Scientist: The target is a putative quinol monooxygenase from Vibrio, possibly just one domain of it, and the binder is an antibody Fv.

Target sequence: MSNINIIATLHTSAFSKESVRTAMKTVESLSRLEDGCIKYDLYEISEEFKGLPSTGGDFLVIETWKDQESLDRHAKSEHFLNLVSKFNEEELKITVQIINKLK

Starting Fv: VH: EVQLQQSGAELVKPGASVKLSCTASGFSITDYQMHWVKQRPEKGLEWIGRIRPEHGETKYDPKFQDKATITADTSSNTAYLQLSSLTSEDTAVYYCAGQEVGGMDYWGQGTTLTVSS VL: DIQMTQSPASLSASVGETVTITCRASGNISIYFAWYQQKQGKSPQLLVYNANKLADGVPSRFSGSGSGTQYSLKINSLQPEDFGSYYCQHSYTTPDTFGGGTKLEIK

The predicted pose of the binder on its target:
Amino acid sequence: MSNINIIATLHTSAFSKESVRTAMKTVESLSRLEDGCIKYDLYEISEEFKGLPSTGGDFLVIETWKDQESLDRHAKSEHFLNLVSKFNEEELKITVQIINKLK
Amino acid sequence: EVQLQQSGAELVKPGASVKLSCTASGFSITDYQMHWVKQRPEKGLEWIGRIRPEHGETKYDPKFQDKATITADTSSNTAYLQLSSLTSEDTAVYYCAGQEVGGMDYWGQGTTLTVSS
Amino acid sequence: DIQMTQSPASLSASVGETVTITCRASGNISIYFAWYQQKQGKSPQLLVYNANKLADGVPSRFSGSGSGTQYSLKINSLQPEDFGSYYCQHSYTTPDTFGGGTKLEIK
Repeated sequence: MSNINIIATLHTSAFSKESVRTAMKTVESLSRLEDGCIKYDLYEISEEFKGLPSTGGDFLVIETWKDQESLDRHAKSEHFLNLVSKFNEEELKITVQIINKLK
Repeated sequence: EVQLQQSGAELVKPGASVKLSCTASGFSITDYQMHWVKQRPEKGLEWIGRIRPEHGETKYDPKFQDKATITADTSSNTAYLQLSSLTSEDTAVYYCAGQEVGGMDYWGQGTTLTVSS
Repeated sequence: DIQMTQSPASLSASVGETVTITCRASGNISIYFAWYQQKQGKSPQLLVYNANKLADGVPSRFSGSGSGTQYSLKINSLQPEDFGSYYCQHSYTTPDTFGGGTKLEIK
């Protein structure tokens, strides 16, 4: 019954990075309009932190969904499937972490 | 109306080169992957490679890496396939196809290439 | 390279029958899977993309299914215009390999 919090990390290639940036701005806007989307915020990962351990990647999305049903609808949405199918494995790889606030 | 119009049939001698064209109307190739596909008589489809005209990156099947060169001209909305050092094995129909997302939505009519000694 | 093994290579069926064509990928290709139809003397046409989504204008008697390494195209209530060749293809990683094709003949 609790909200689902997600960090999604996007790994791109030198050739695909700008195309992915543009596509993700559209996905951000459309995802925010979905029923059950509480938060969907896109970030670029800064190079200024390269001297510290990191997961790597080029972009990051912080997401909050009302419930599993809402997240499942998002995973089947046209804008998400179009993103995934526009770029192959060599151009875009998405890794996902489900996170919970510590008490 | 959306179309991919390919250049006309070619009859060429072994050892020559040829450049085939594929012009899109009704959409911009900059938003697409532009693919080239080979089909020999009574054979299946072989993927040659593709270009993303937005930034010019190409990918090829290794079998065609030294045979084919794919280019695009966004100002004329045209993709090209250049085939070099032609042999009889290059005799085929060559298709261009446009893919925005999960599949090749648009196909040209095909260009017949005959390599005759 | 990921190889696509398509079966059967040829198939004869009567109008009104239901047929199924299959493809196996040599590695996991997720949703990066499509079906194409090619009628005699014509260019290929997209039937199914993202494994199970019908392209625009494709009749609902066609359906795609599968995930991972196993994919199927089902044609319900076969019509005379459905005969021709069918090809699967993945687009997961380069090269974007086609299956060997299935020639569907109407009896």

Where is the site?

Colleague: Numbering each chain sequentially, it covers the target's helical Ser19, Leu81, Asn82 and Val84 through Lys86, plus loop residues Phe15 and Phe87 through Glu91, which include three consecutive glutamates. All structures and binding effects here are computed estimates, untested by experiment.

Scientist: What does VH Arg52Ile + VL Thr93His do to the starting design?

Colleague: It is predicted to be strongly deleterious. VH Arg52 forms a salt bridge with target Glu91 and hydrogen-bonds to the Lys86 backbone, while VL Thr93 rests against target Glu89 and Glu90. The variant has no reliable pose. Isoleucine can supply neither arginine interaction, a plausible cause, though histidine may contribute.

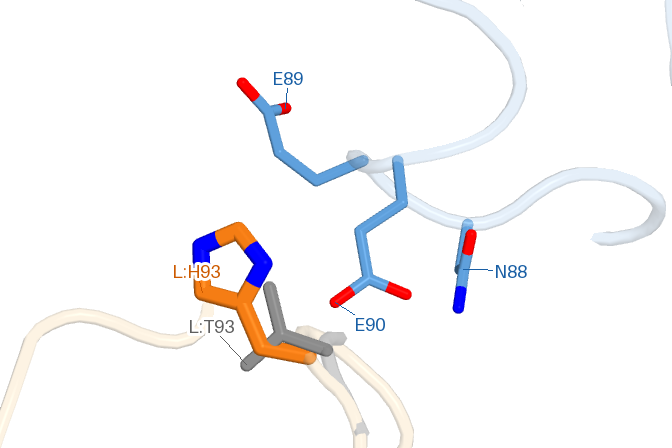
VL Thr93His, overlaid on the earlier pose near target Asn88, Glu89 and Glu90, with the old side chain gray, the new orange and target residues blue. These views use one predicted model apiece and draw its polar contacts as dashes; only those that persist from model to model count as bonds in the text.

Scientist: And VH His55Gln + VH Gly102Asn?

Colleague: Far inferior by the score, with the placement uncertain. VH His55 lies against target Phe15 and hydrogen-bonds to its backbone; the VH Gly102 backbone bonds to target Ser85. Glutamine gives up a ring and asparagine may crowd a close approach, so either could be responsible.

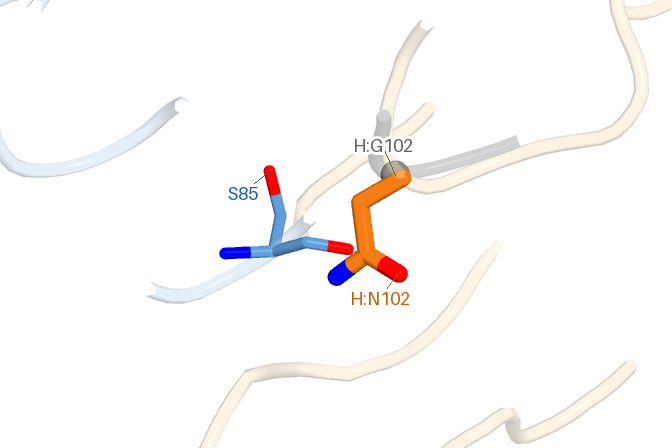
VH Gly102Asn, superimposed on the earlier pose beside target Ser85.

Scientist: What about VH Glu57Gln + VL Ile31Pro?

Colleague: That is predicted to be highly deleterious. VH Glu57 touches target Phe15 but sits near the like-charged Glu91, and VL Ile31 grazes target Leu81 and Val84. Removing the charge sounds helpful, yet no dependable pose emerges. Proline might distort CDR-L1 and mask any benefit.

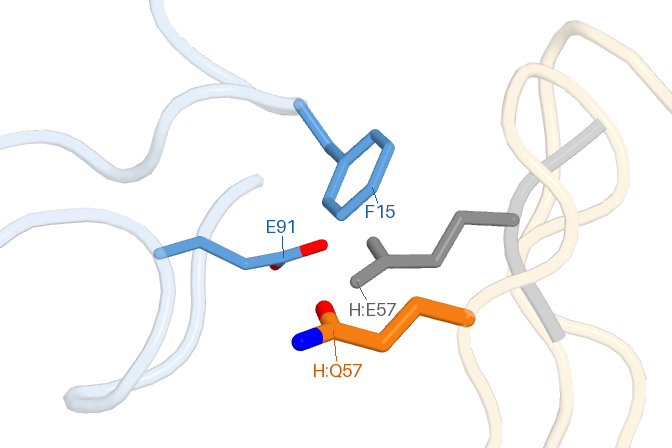
VH Glu57Gln with target Phe15 and Glu91.

Scientist: How does VL Thr93Arg + VL Thr94Ser fare?

Colleague: It is predicted to be beneficial and becomes the running best. Where threonine only touched the two glutamates, VL Arg93 forms a salt bridge with target Glu89 and still lies against Glu90. VL Ser94 bonds to target Glu90 through backbone, replacing threonine's side-chain bond. VH Lys59 also gains a salt bridge to target Glu90, and VH Arg52 settles against target Glu91. Better charge pairing probably helps, although neither swap is isolated.

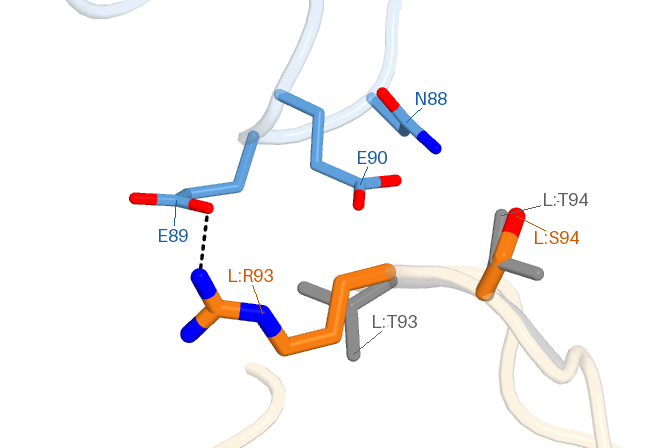
VL Thr93Arg + VL Thr94Ser beside target Asn88, Glu89 and Glu90.

Scientist: From there, VH Val101Ser + VH Gly102Ser + VL Ser91Gly?

Colleague: By the score, it falls far below the running best. VH Val101 nestles against target Asn82, Ser85 and Lys86, VH Gly102 makes backbone hydrogen bonds with target Ser85, and VL Ser91 brushes target Asn88. The variant cannot be placed reliably, perhaps because serines spoil the fit of CDR-H3 on the helix.

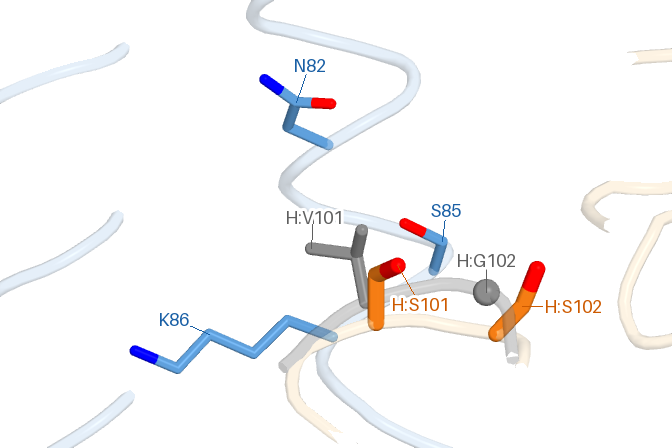
VH Val101Ser + VH Gly102Ser with target Asn82, Ser85 and Lys86.

Scientist: And VH Arg52Ile + VL Ser91Asp?

Colleague: Again much inferior by the score, without a trustworthy pose. Isoleucine removes the VH Arg52 bonds to target Lys86 and Glu91. VL position 91, barely in reach of target Asn88, also adds negative charge near an acidic loop, which could compound the loss.

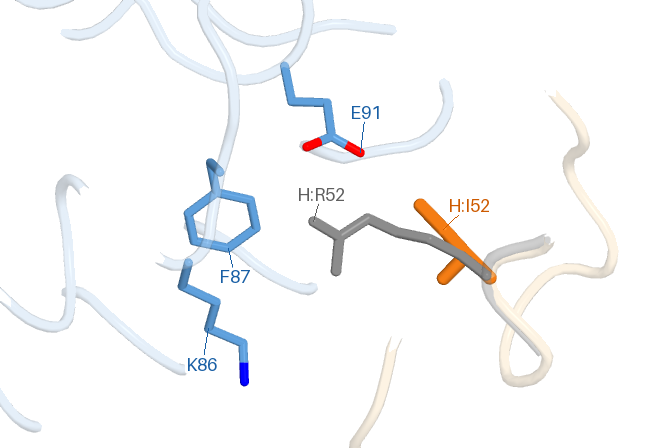
VH Arg52Ile, overlaid on the earlier pose near target Lys86, Phe87 and Glu91.

Scientist: What happens with VL Ile31Trp + VL Tyr92His?

Colleague: The pair is predicted to be deleterious. VL Trp31 presses on target Val84 and bonds to its backbone, where isoleucine hardly touched. VL His92 keeps tyrosine's packing and backbone bond with target Glu89 and adds a side-chain bond, while VL Tyr32 gains contact with target Asn88. These added contacts don't explain the decline.

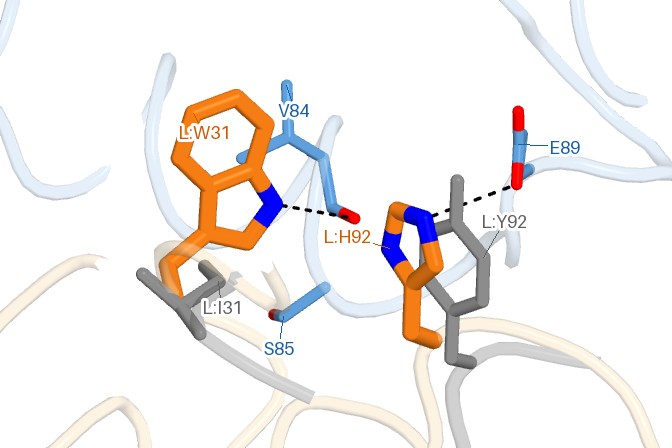
VL Ile31Trp + VL Tyr92His with target Val84, Ser85 and Glu89.

Scientist: Suppose the step is VH Glu57Leu + VL Arg93Lys?

Colleague: The predicted effect is severely deleterious, and the pose becomes uncertain. Leucine might suit target Phe15 and removes the repulsion with Glu91, while lysine retains the charge that pairs with target Glu89. Arginine's broader hydrogen-bonding group may matter, or VH position 57 may need glutamate; this step cannot distinguish them.

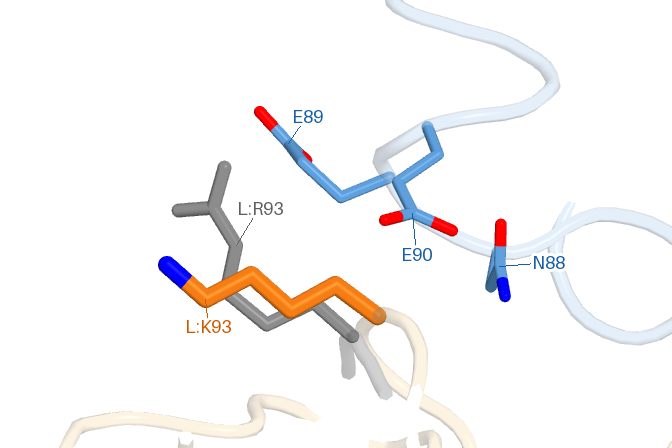
VL Arg93Lys near target Asn88, Glu89 and Glu90.

Scientist: And VL Ser30Gly + VL Ser94Thr?

Colleague: Superior by the score, so both swaps enter the running best. The restored VL Thr94 holds target Glu90 through both backbone and side chain, although VH Lys59 loses its salt bridge there. VL position 30 has no steady contact before or after. The extra bond may help, or glycine may ease the loop's shape. This also suggests the earlier gain owed more to VL Arg93 than to serine.

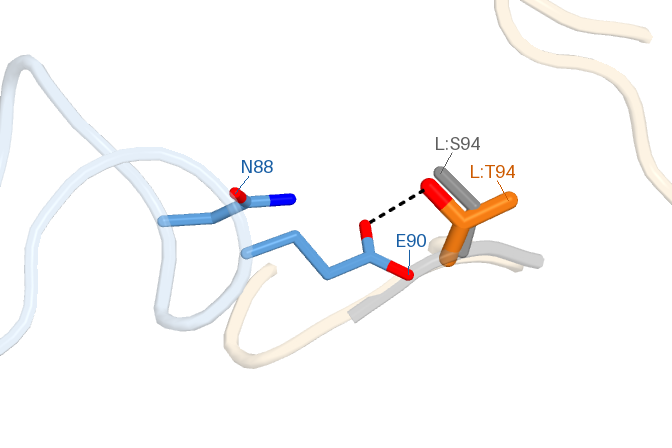
VL Ser94Thr beside target Asn88 and Glu90.

Scientist: What of VL Tyr32Phe + VL Tyr92Glu?

Colleague: It is predicted to be sharply deleterious, leaving no convincing pose. VL Tyr32 leans on target Val84 and bonds to the Val84 and Phe87 backbones, and phenylalanine lacks its hydroxyl. At VL position 92, glutamate replaces a ring lying against target Glu89 with a like charge. Both could hurt.

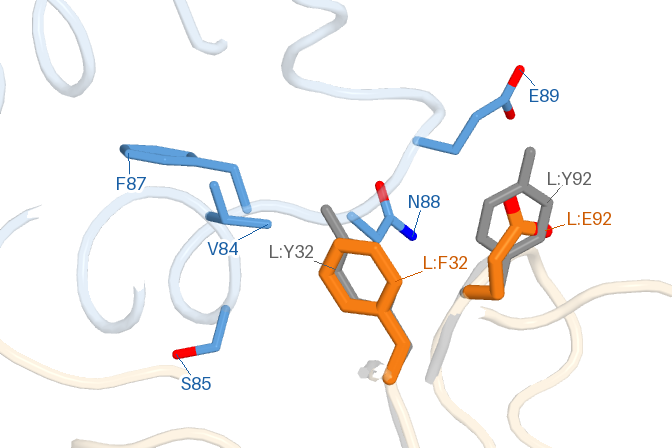
VL Tyr32Phe + VL Tyr92Glu, overlaid on the earlier pose near target Val84, Phe87 and Glu89.

Scientist: How about VH Glu57Asp + VL Asn52Glu?

Colleague: The score puts it far below the running best. Like glutamate, VH Asp57 touches target Phe15 and stays near Glu91, and VL position 52 has no lasting contact either way. The contacts leave this drop unexplained.

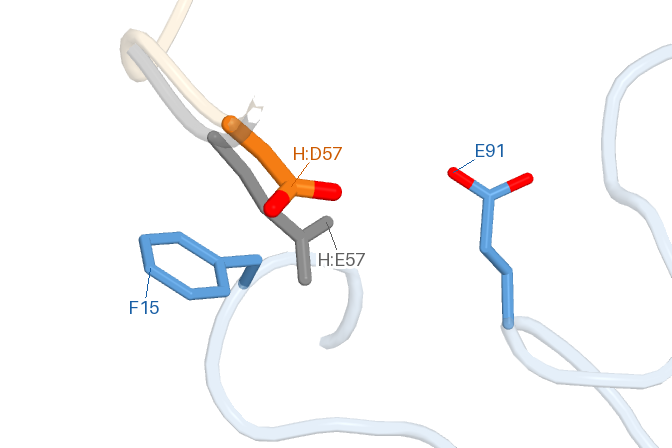
VH Glu57Asp with target Phe15 and Glu91.

Scientist: And VL Tyr32Ala + VL Asn50His?

Colleague: That step is inferior by the score. VL His50 packs against target Leu81 and Ser85 and bonds to Ser85, where asparagine only skimmed them. But VL Ala32 loses all of tyrosine's contacts with target Val84 and Phe87, which seems to outweigh the gain.

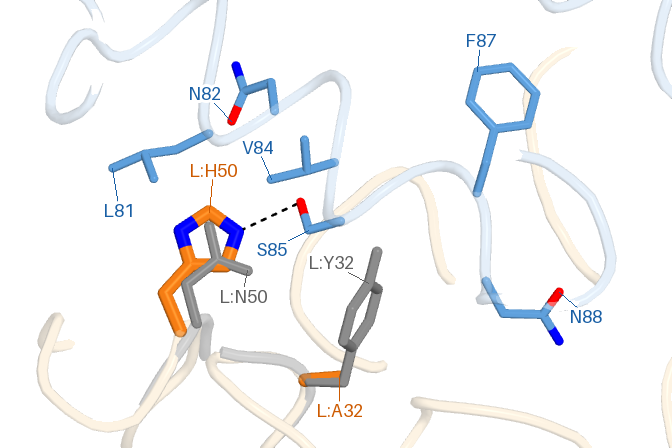
VL Tyr32Ala + VL Asn50His near target Leu81, Val84, Ser85 and Phe87.

Scientist: What does VH Arg52His + VL Ile31Leu give?

Colleague: A strongly deleterious prediction, with no settled placement. Histidine is shorter than arginine and mostly neutral, so it is unlikely to span target Lys86 and Glu91. Leucine preserves the nonpolar character of VL Ile31, which now rests on target Val84, but alters its branching.

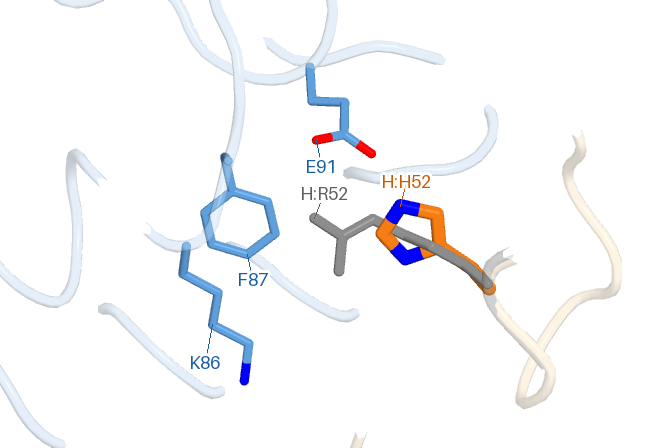
VH Arg52His, superimposed on the earlier pose near target Lys86, Phe87 and Glu91.

Scientist: And VH Glu57Asp + VH Glu100Asp + VL Tyr32Phe?

Colleague: Though conservative, these swaps are together far inferior by the score, and the pose is unreliable. They shorten the VH acids beside target Phe15 and Lys86 and remove the VL hydroxyl that bonds to the target's Val84 and Phe87 backbones. Two of them appeared in earlier setbacks, but never alone.

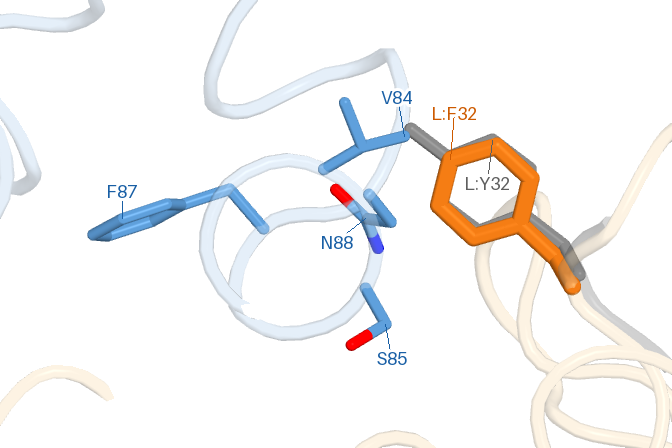
VL Tyr32Phe with target Val84, Ser85, Phe87 and Asn88.

Scientist: What about VH Arg52Leu + VH Glu100Phe?

Colleague: It is predicted to be very deleterious and cannot be positioned with confidence. VH Glu100 only brushes target Lys86, so losing arginine's bonds to target Lys86 and Glu91 looks the likelier cause.

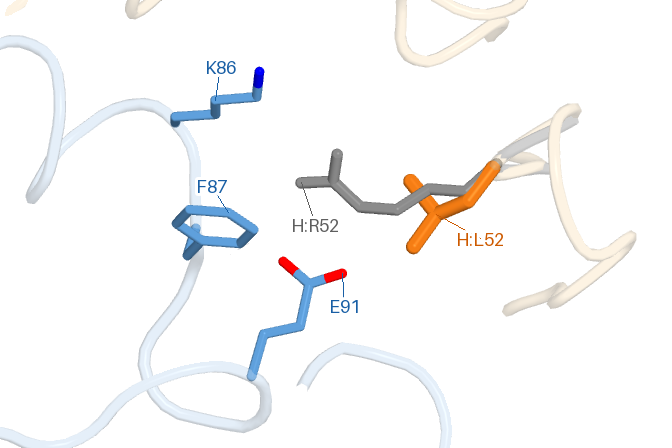
VH Arg52Leu, overlaid on the earlier pose beside target Lys86, Phe87 and Glu91.

Scientist: And VH Arg52Phe + VL Thr94Ser?

Colleague: Much inferior by the score, again lacking a credible pose. Serine may weaken the hold on target Glu90, but an earlier running best accommodated it. Suspicion falls on phenylalanine, which has bulk but no charge for target Glu91 and no donor for the Lys86 backbone.

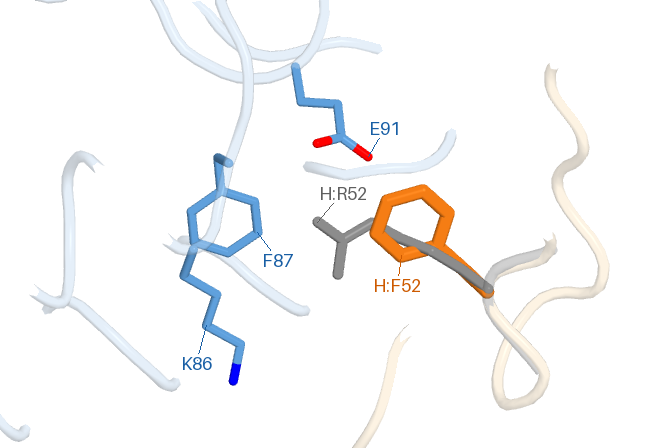
VH Arg52Phe, placed on the earlier pose near target Lys86, Phe87 and Glu91.

Scientist: How does VH Ser28Thr + VH Gln99Arg + VH Glu100Tyr do?

Colleague: The trio is predicted to be beneficial and is carried forward. VH Arg99 reaches the target Ser85 backbone, where glutamine had no steady contact. VH Tyr100 grazes target Lys86 as glutamate did, and VH position 28 stays out of contact. VH Arg52 loses its packing on target Glu91, and VL Tyr32 its bond to target Phe87. The new bond and a more positive CDR-H3 may outweigh those losses, but the credit cannot be divided.

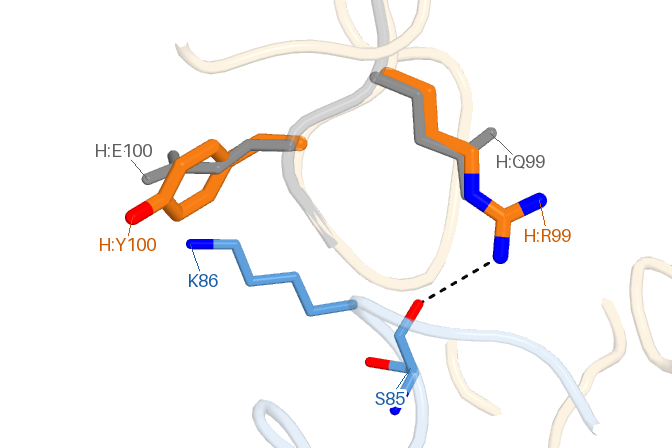
VH Gln99Arg + VH Glu100Tyr beside target Ser85 and Lys86.

Scientist: Which design is best overall?

Colleague: That one, far superior to the start by the score and with a confidently predicted interface. It carries VH Ser28Thr + VH Gln99Arg + VH Glu100Tyr + VL Ser30Gly + VL Thr93Arg.

Final Fv: VH: EVQLQQSGAELVKPGASVKLSCTASGFTITDYQMHWVKQRPEKGLEWIGRIRPEHGETKYDPKFQDKATITADTSSNTAYLQLSSLTSEDTAVYYCAGRYVGGMDYWGQGTTLTVSS VL: DIQMTQSPASLSASVGETVTITCRASGNIGIYFAWYQQKQGKSPQLLVYNANKLADGVPSRFSGSGSGTQYSLKINSLQPEDFGSYYCQHSYRTPDTFGGGTKLEIK

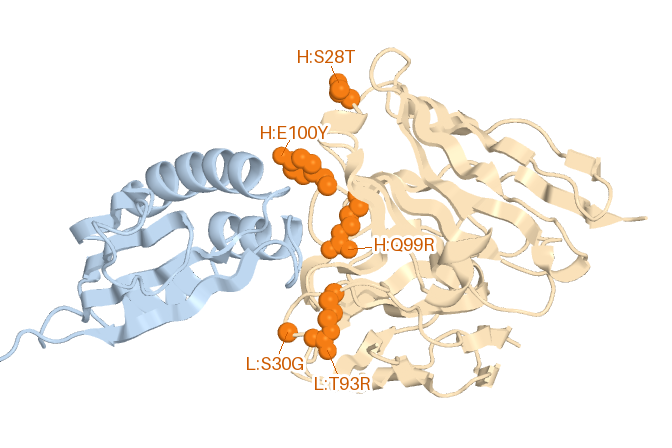
The final complex, target pale blue and binder pale orange, with side chains that differ from the start as orange spheres.

Scientist: So what does this target want from a binder?

Colleague: The predictions favor positive charge and hydrogen-bond donors facing its acidic loop. VH Arg50 and Arg52 pair with target Glu91, while VL Tyr92 holds target Glu89. VL Arg93 and Thr94 engage target Glu90, though that arginine's salt bridge to Glu89 is absent from the final model.

Along the target helix, they favor nonpolar VL Ile31 on Leu81 and Val84, the ring and hydroxyl of VL Tyr32 at Val84, and compact VH Val101 on Asn82 and Lys86. Target Ser85 takes hydrogen bonds from VH Arg99, VH Gly102 and VL Asn50. VH His55 and Glu57 cover target Phe15, and VH Glu54 bonds to target Ser19.

They disfavor replacing VH Arg52, VH Gly102, VL Tyr32 or even the awkwardly charged VH Glu57, although each was only changed alongside other swaps. Extra contacts, or swaps that merely look conservative, do not guarantee better predicted binding.